# Reading an antibody interface with a Variovorax protein

The target is a biotin/lipoyl attachment domain-containing protein from Variovorax: MQDIALRTPQLAAWLAGTDIGLLELRTPEGTLRLGRQGDEIIELPDEEAEPELLVIHAPSVGVFLHSHPLAAAPLVRIGEHVEAGQTVGLLKIGPLLLPVTAPQAGIVDGVHAADGLAVGFGTPLVGVHPL

The starting binder is an antibody Fv with a heavy chain (HC) and a light chain (LC): VH: EVQLLESGGGLVQPGGSLRLSCAASGFTVSSASMSWVRQAPGKGLEWVSSIYRSKSEIYYADSVKGRFTISRDNSKNTLYLQMNSLRAEDTAVYYCARGRVIRGRPLHGIGVWGQGTTVTVSS VL: QAVLTQPASLSASPGASASLTCTLRSGFDVDLYVIYWYQQKPGSPPQYLLRYNSDSDKQQGSGVPSRFSGSKDASANAGILLISGLQSEDEADYYCMIYYGMRHVFGGGTKLTVL

This is the structural model for those sequences.
Amino acid sequence: MQDIALRTPQLAAWLAGTDIGLLELRTPEGTLRLGRQGDEIIELPDEEAEPELLVIHAPSVGVFLHSHPLAAAPLVRIGEHVEAGQTVGLLKIGPLLLPVTAPQAGIVDGVHAADGLAVGFGTPLVGVHPL
Amino acid sequence: EVQLLESGGGLVQPGGSLRLSCAASGFTVSSASMSWVRQAPGKGLEWVSSIYRSKSEIYYADSVKGRFTISRDNSKNTLYLQMNSLRAEDTAVYYCARGRVIRGRPLHGIGVWGQGTTVTVSS
Amino acid sequence: QAVLTQPASLSASPGASASLTCTLRSGFDVDLYVIYWYQQKPGSPPQYLLRYNSDSDKQQGSGVPSRFSGSKDASANAGILLISGLQSEDEADYYCMIYYGMRHVFGGGTKLTVL
């Protein structure tokens, strides 16, 4: 009895008798997902999960910069691929100009602090979805 | 077939508390970013709070920070908003909302809205 | 001040076009933000219409007619929702939004009247 599809009616009946909103069963043969839609339990298609979110937070107080002072273009844009260690912004701390770097490769999905914004420790600066 | 159904709204006095629930179907709340958005009578949309798939990424509007707590129960596939120290200006319809992703690319827009649940804060 | 500013109301005739603006506050460059648009009819929740970042990075909501389109006006620092061939069912409130600071920042909304 390796066919999980044959057990779907039994699992749906069990789930209907609980307050559980979603059942996901992962097997080598595939993934079964049962969820509530209105008053009934239905089989859901395989869901494309949201990519994990990586938020690069400010390591200290400072002023966030989108571009190097000597450059015209921002260091990154939404949708751009970045590599591990790549500079995605700058943090000005008094006379210091420190890189804000991506800890791993991914796609930029948000620029969360405005150019020239005064930020504090933990302020979200750039969002990256890992590959 | 993604659906969101809010409940738990009602009439409450200033200083009171309410807990809103949002039952999700058609997806796993743990796999998506979830938000609460409110709309005062005759007014525009105001974002209240978001909880992201990434651990510990929870955000609040300044107007509710310290009073409201967003959470989810993955076993019940349900999003919650605990509202404490309620004020008259918290009177609104509260919408549960889900973000969208297409082909692994985060769109971050709100793609699915619930029908809303009404909170009235009045003496 | 508000991050996003929308005119409170706009009127246009059936069959005409309406251009709804969403202006970003000084310090925000519209070219760096994706502009999201929502429609809300009386008594209903908002519905997603579309997002626009660039002509190569835009997305239309499921079932949203092609007469709805997004663009940006860099000189005005604004996102634009264009509705062509206006129909009576297009009468609604329209909200723009940006994703910023891990937040969904909405404009104040524009009431579109089709006369």

Numbering runs sequentially along each chain. The HC loops meet the target's acidic stretch around Glu50, along with its Leu53, Val55 and Asp109. The LC loops cover target Pro74, Ile78 and the loop from His112 to Ala114. Every structure and outcome here reflects a computed picture of the interface, and none comes from an experiment.

## HC F27K and HC P106N

HC Phe27 grazes target Glu47, while HC Pro106 rests against target Asp109 and His129. What happens when F27K and P106N make both positions polar?

Predicted binding stays about level, and the starting design remains the current lead. HC Lys27 lies against target Glu47, and HC Asn106 hydrogen-bonds to target Glu50. Losses elsewhere, including a bond from HC Ser33 to that same glutamate, may offset these gains.

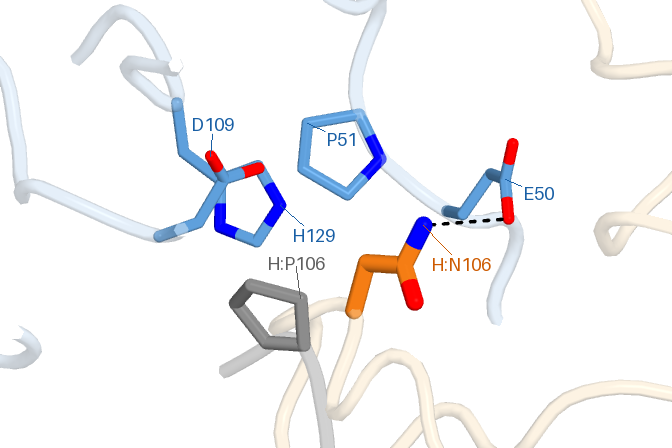
HC P106N, with the old side chain in gray, the new in orange, and target Glu50, Pro51, Asp109 and His129 in blue. Here and below, any dashes link polar atoms that lie close in one sampled model; the text follows the consensus of the predictions, so the two can differ.

## HC E57I and LC Y33E

HC Glu57 touches target Val55 and hydrogen-bonds to target His57, while LC Tyr33 skims target His66, Val111 and Ala114. How does the design respond when E57I removes one negative charge and Y33E adds another?

This variant is expected to be a far weaker binder. It has no reliable modelled placement, so contacts cannot explain why. Losing a hydrogen bond or bringing a charge near nonpolar surface could each contribute.

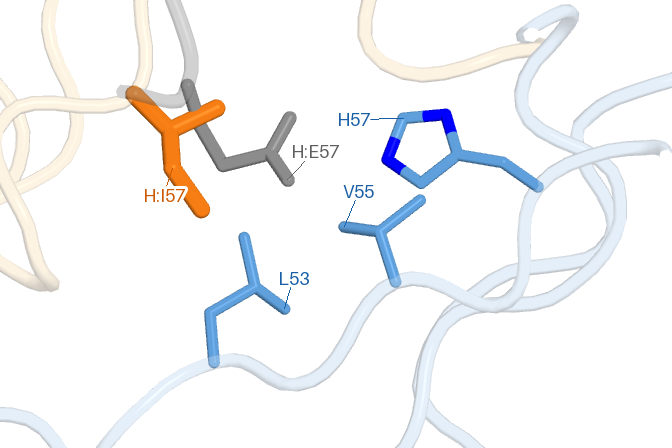
HC E57I, laid onto the earlier design's pose, beside target Leu53, Val55 and His57.

## LC Y99T

LC Tyr99 leans on target His112. What does Y99T do by putting a short, branched side chain there?

The edit is predicted to impair binding severely, and the binder's position becomes uncertain. Threonine retains a hydroxyl, so the ring's reach and broad surface are probably what is missed.

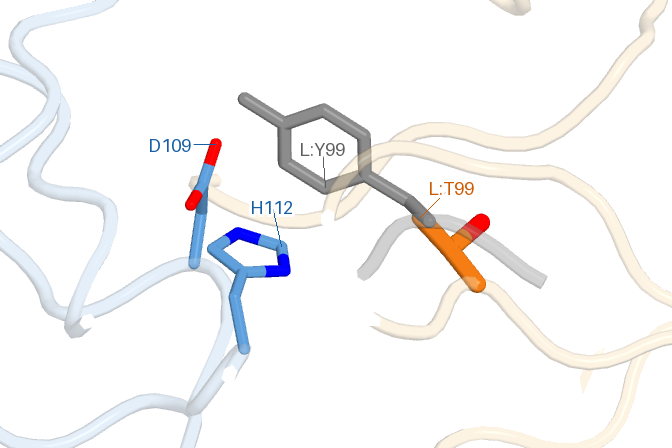
LC Y99T beside target Asp109 and His112.

## HC T28D

HC Thr28 hydrogen-bonds through its backbone to target Glu47. Does the acidic side chain of T28D change anything?

It is expected to make little difference, and the current lead stands. HC Asp28 has no lasting contact with the target, which suggests that the original bond contributes little.

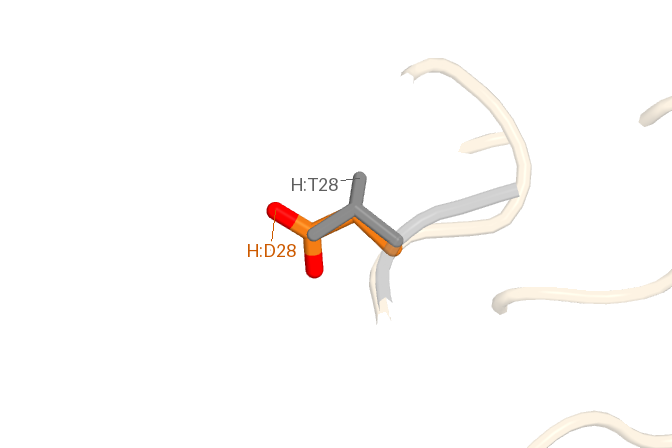
HC T28D, with the old binder laid onto the new pose and no target residue near enough to draw.

## HC S54V and HC V101M

HC Ser54 brushes target Glu52, and HC Val101 sits against target Glu50 and Pro51. What comes of adding nonpolar bulk through S54V and V101M?

Together they are expected to hurt. No dependable pose emerges to show the cause, though larger greasy groups may be a poor match for this acidic loop.

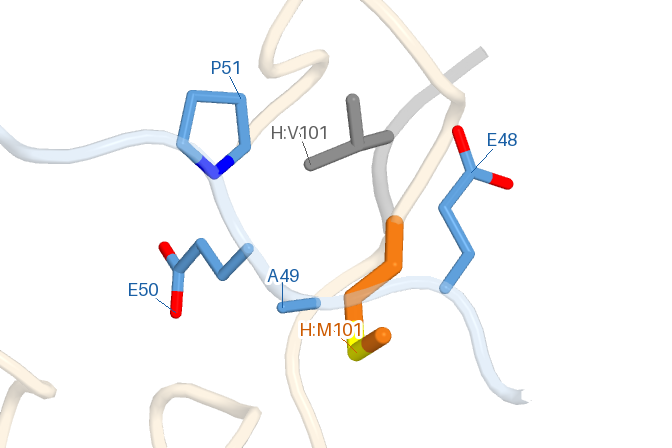
HC V101M alongside target Glu48, Ala49, Glu50 and Pro51.

## HC E57Y and HC H108V

HC Glu57 contacts target Val55 and His57, while HC His108 lies against target Asp109 and hydrogen-bonds to it. Where do E57Y and H108V take the design?

A much weaker binder is expected, with its placement unresolved. Valine's side chain cannot bond to aspartate, a plausible cost. However, both variants that replace HC Glu57 fare badly, so that edit could also be responsible.

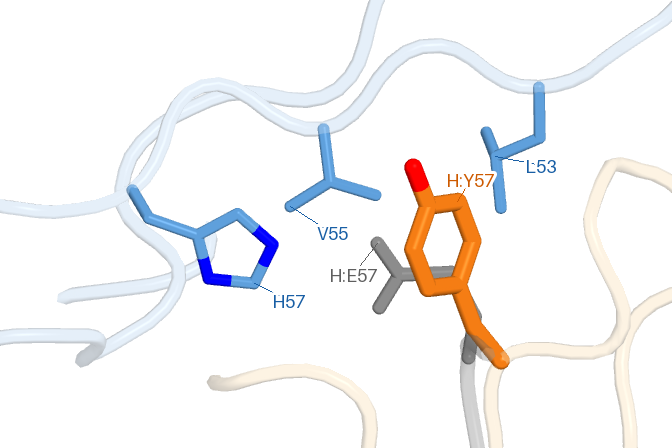
HC E57Y, laid onto the earlier design's pose, with target Leu53, Val55 and His57.

## HC Y59A and LC Y33Q

HC Tyr59 rests on target Pro124, and LC Tyr33 lightly touches target His66, Val111 and Ala114. What follows when Y59A and Y33Q replace both rings?

The pair is predicted to impair binding. The modelled arrangement is too uncertain to read; lost aromatic packing is a reasonable guess, at either position.

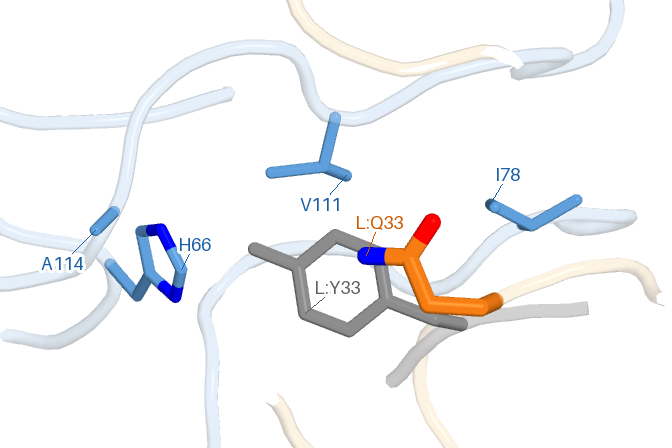
LC Y33Q among target His66, Ile78, Val111 and Ala114.

## HC G99P and LC D29R

Neither HC Gly99 nor LC Asp29 consistently touches the target. What should we expect from G99P and D29R?

This variant is predicted to improve binding and becomes the current lead, carrying both edits forward. The contacts do not explain the gain: HC Pro99 only grazes target Glu50, and LC Arg29 sits near the like charge of target Arg77. Proline may stiffen its loop, or arginine may suit the target's overall acidity.

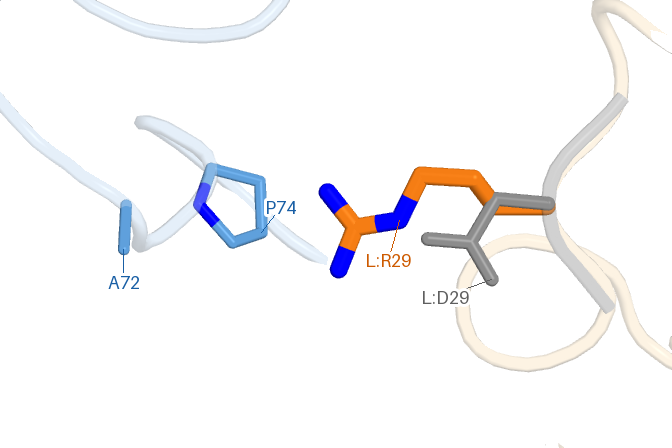
LC D29R near target Ala72 and Pro74.

## HC S31H and LC M102Y

HC Ser31 touches target Ala49 and shares a backbone hydrogen bond with target Glu50. LC Met102 nestles among target Val55, His112 and Pro124, its backbone bonding to the histidine. How do the rings introduced by S31H and M102Y fare?

The result is expected to be a weaker binder than the current lead. HC His31 keeps serine's contacts, but LC Tyr102 gains target Leu53 while giving up target Pro124 and the bond to His112. The pose shifts, and LC Gly101 loses its backbone pairing with that histidine. Despite new bonds elsewhere, a rigid ring may fit here less well than flexible methionine.

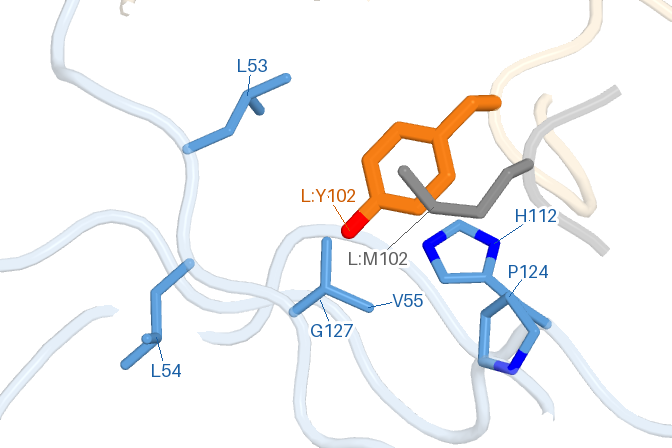
LC M102Y with nearby target residues including Leu53, Val55, His112 and Pro124.

## HC Y52F and HC V101Q

HC Tyr52 lies against target Leu53, and HC Val101 against target Glu50. What is the effect when Y52F removes a hydroxyl and V101Q adds an amide?

These edits are expected to hurt a great deal. Both positions keep their partners, although HC Pro106 loses touch with target Glu50, and LC Tyr100 stops packing against target Ala114. Such modest changes do not account for so large a drop.

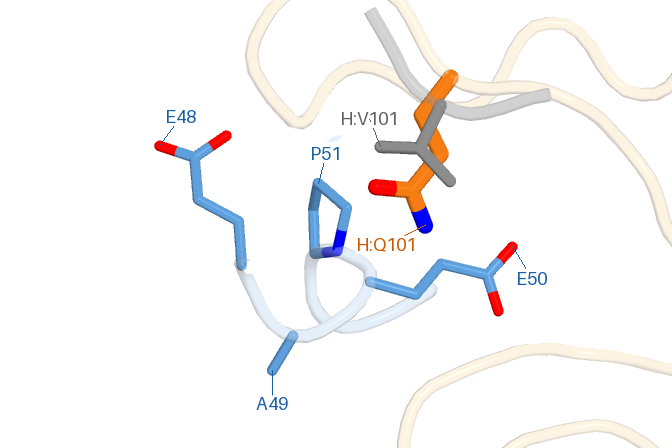
HC V101Q, with the old binder laid onto the new pose, beside target Glu48, Ala49, Glu50 and Pro51.

## LC Y33V and LC G101N

LC Tyr33 skims a target patch that includes Ile78 and Val111, while LC Gly101 pairs backbone to backbone with target His112. What if Y33V shrinks the first and G101N enlarges the second?

Weaker binding is predicted. LC Val33 just reaches target Ile78, and LC Asn101 still bonds to target His112 but loses the backbone pairing. Packing around target Ala114 also loosens. Glycine may permit a turn that asparagine disturbs, though the missing ring could matter as much.

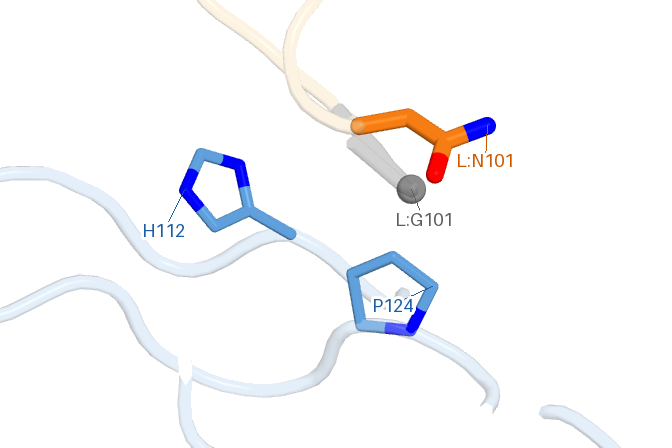
LC G101N next to target His112 and Pro124.

## HC G104Y and LC L32V

The backbone of HC Gly104 hydrogen-bonds to target Glu48, and LC Leu32 touches target His66 and Pro74. How does the interface take a larger residue from G104Y and a smaller one from L32V?

The variant is expected to be a stronger binder, so both edits enter the current lead. In a shifted pose, HC Tyr104 meets target Leu44 and Pro45, and its backbone bonds to target His129. LC Val32 sits against target Pro74 and Val111 and pairs with the backbone of target Ile78. LC Gly27 and Arg29 gain bonds to target Asp115 and Ala72, respectively. The shorter valine may let this loop settle closer, but neither edit is tested alone.

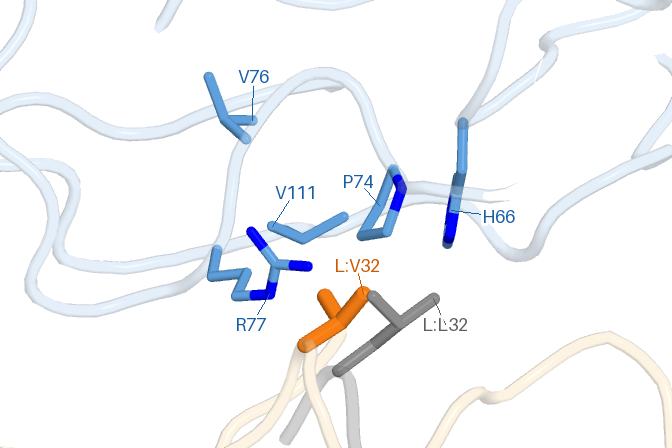
LC L32V amid target His66, Pro74, Val76, Arg77 and Val111.

## LC G27F and LC Y100H

LC Gly27 pairs with the backbone of target Asp115. LC Tyr100 spans target His112, Ala113 and Ala114, bonding to the backbone of the last. What do G27F and Y100H bring?

They are predicted to impair binding sharply. LC Phe27 keeps the backbone pairing, while LC His100 leaves target Ala114 and bonds to the backbone of target Val111. Some contacts form elsewhere, but LC Asp31 loses its salt bridge to target Arg77. That loss, or strain from replacing glycine, may contribute.

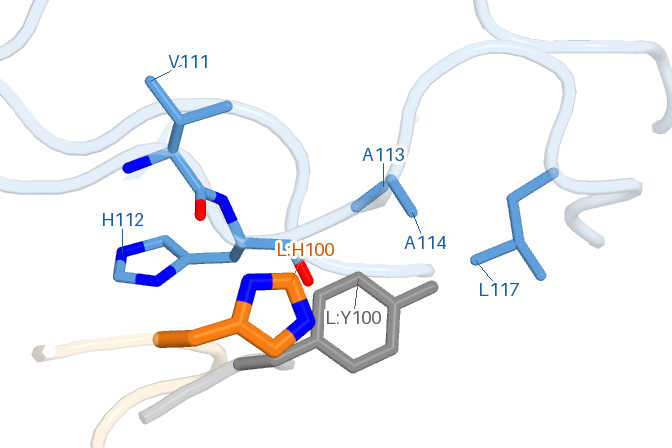
LC Y100H facing target Val111, His112, Ala113, Ala114 and Leu117.

## LC Y33M

In the current lead, LC Tyr33 presses against target Val111 and hydrogen-bonds to its backbone. How does the flexible, nonpolar side chain of Y33M compare?

This single edit is expected to hurt badly. LC Met33 makes only glancing contact with target Ile78 and Val111, the pose moves, and LC Val32 loses its backbone bond to target Ile78. Tyrosine probably braces the loop, consistent with the setbacks in every variant that replaces it.

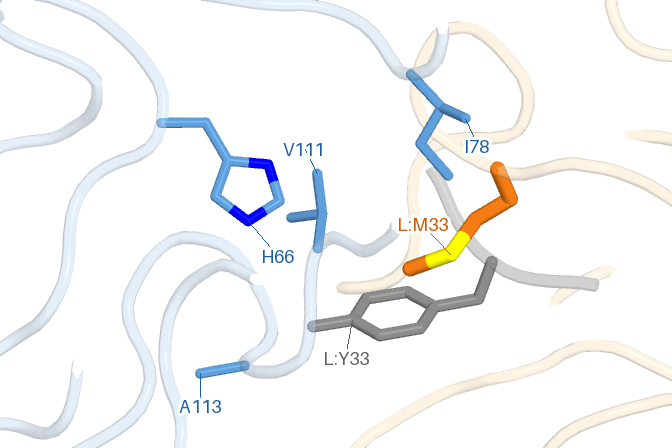
LC Y33M beside target His66, Ile78, Val111 and Ala113.

## LC Y100Q

LC Tyr100 still covers target His112 through Ala114 and bonds to the latter's backbone. What happens when Y100Q alone trades its ring for an amide?

The edit is expected to help and joins the current lead. LC Gln100 rests against target His112 and bonds to its backbone, while a shift in pose brings LC Tyr99 onto target Asp109. A slimmer, flexible side chain may let its neighbour seat better. Histidine is more rigid, but its variant also carries LC G27F, which clouds the comparison.

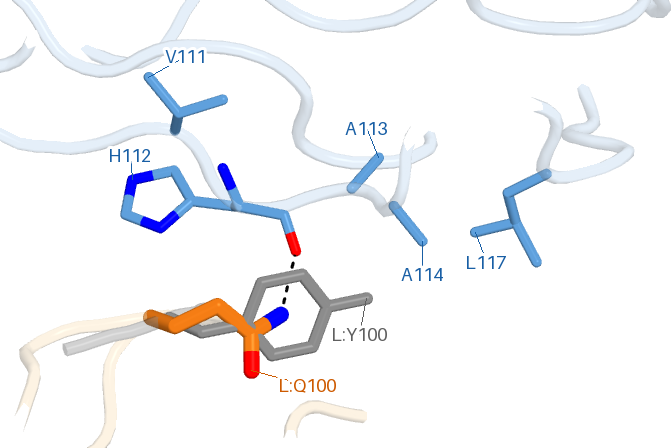
LC Y100Q facing target Val111, His112, Ala113, Ala114 and Leu117.

## What this target wants from a binder

The best design overall combines HC G99P and G104Y with LC D29R, L32V and Y100Q, and is expected to be a far stronger binder than the start.

Its sequence is: VH: EVQLLESGGGLVQPGGSLRLSCAASGFTVSSASMSWVRQAPGKGLEWVSSIYRSKSEIYYADSVKGRFTISRDNSKNTLYLQMNSLRAEDTAVYYCARPRVIRYRPLHGIGVWGQGTTVTVSS VL: QAVLTQPASLSASPGASASLTCTLRSGFRVDVYVIYWYQQKPGSPPQYLLRYNSDSDKQQGSGVPSRFSGSKDASANAGILLISGLQSEDEADYYCMIYQGMRHVFGGGTKLTVL

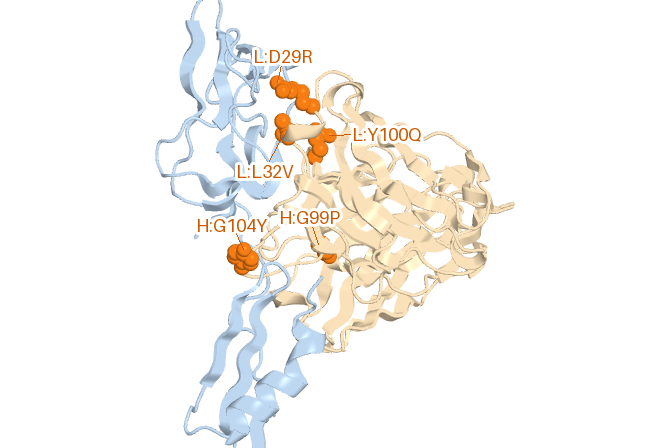
The whole final complex, with the target in pale blue, the binder in pale orange and side chains that differ from the start as orange spheres.

The predictions favor a close LC fit along target Asp109 through His112. Single edits give the clearest evidence: tyrosine at LC 33 and 99, and glutamine over tyrosine at LC 100. Paired edits more tentatively support glycine at LC 101, flexible methionine at LC 102 and compact valine at LC 32. LC Arg29, HC Pro99 and HC Tyr104 also arrive in pairs, so their individual value is uncertain.

On the HC side, the final model favors polar partners for the target's acids: HC Ser33 and Arg53 bond to target Glu50, the arginine also forms a salt bridge with target Glu52, and HC His108 bonds to target Asp109. HC Tyr52 and Glu57 cover target Leu53, while HC 27, 28 and 106 appear more tolerant of change.

Above all, the predictions argue against stripping the rings from LC 33 and 99. They also suggest caution about enlarging HC Val101, replacing HC Glu57 or His108, or adding bulk at LC 27, 101 and 102, where the binder's own backbone reaches the target.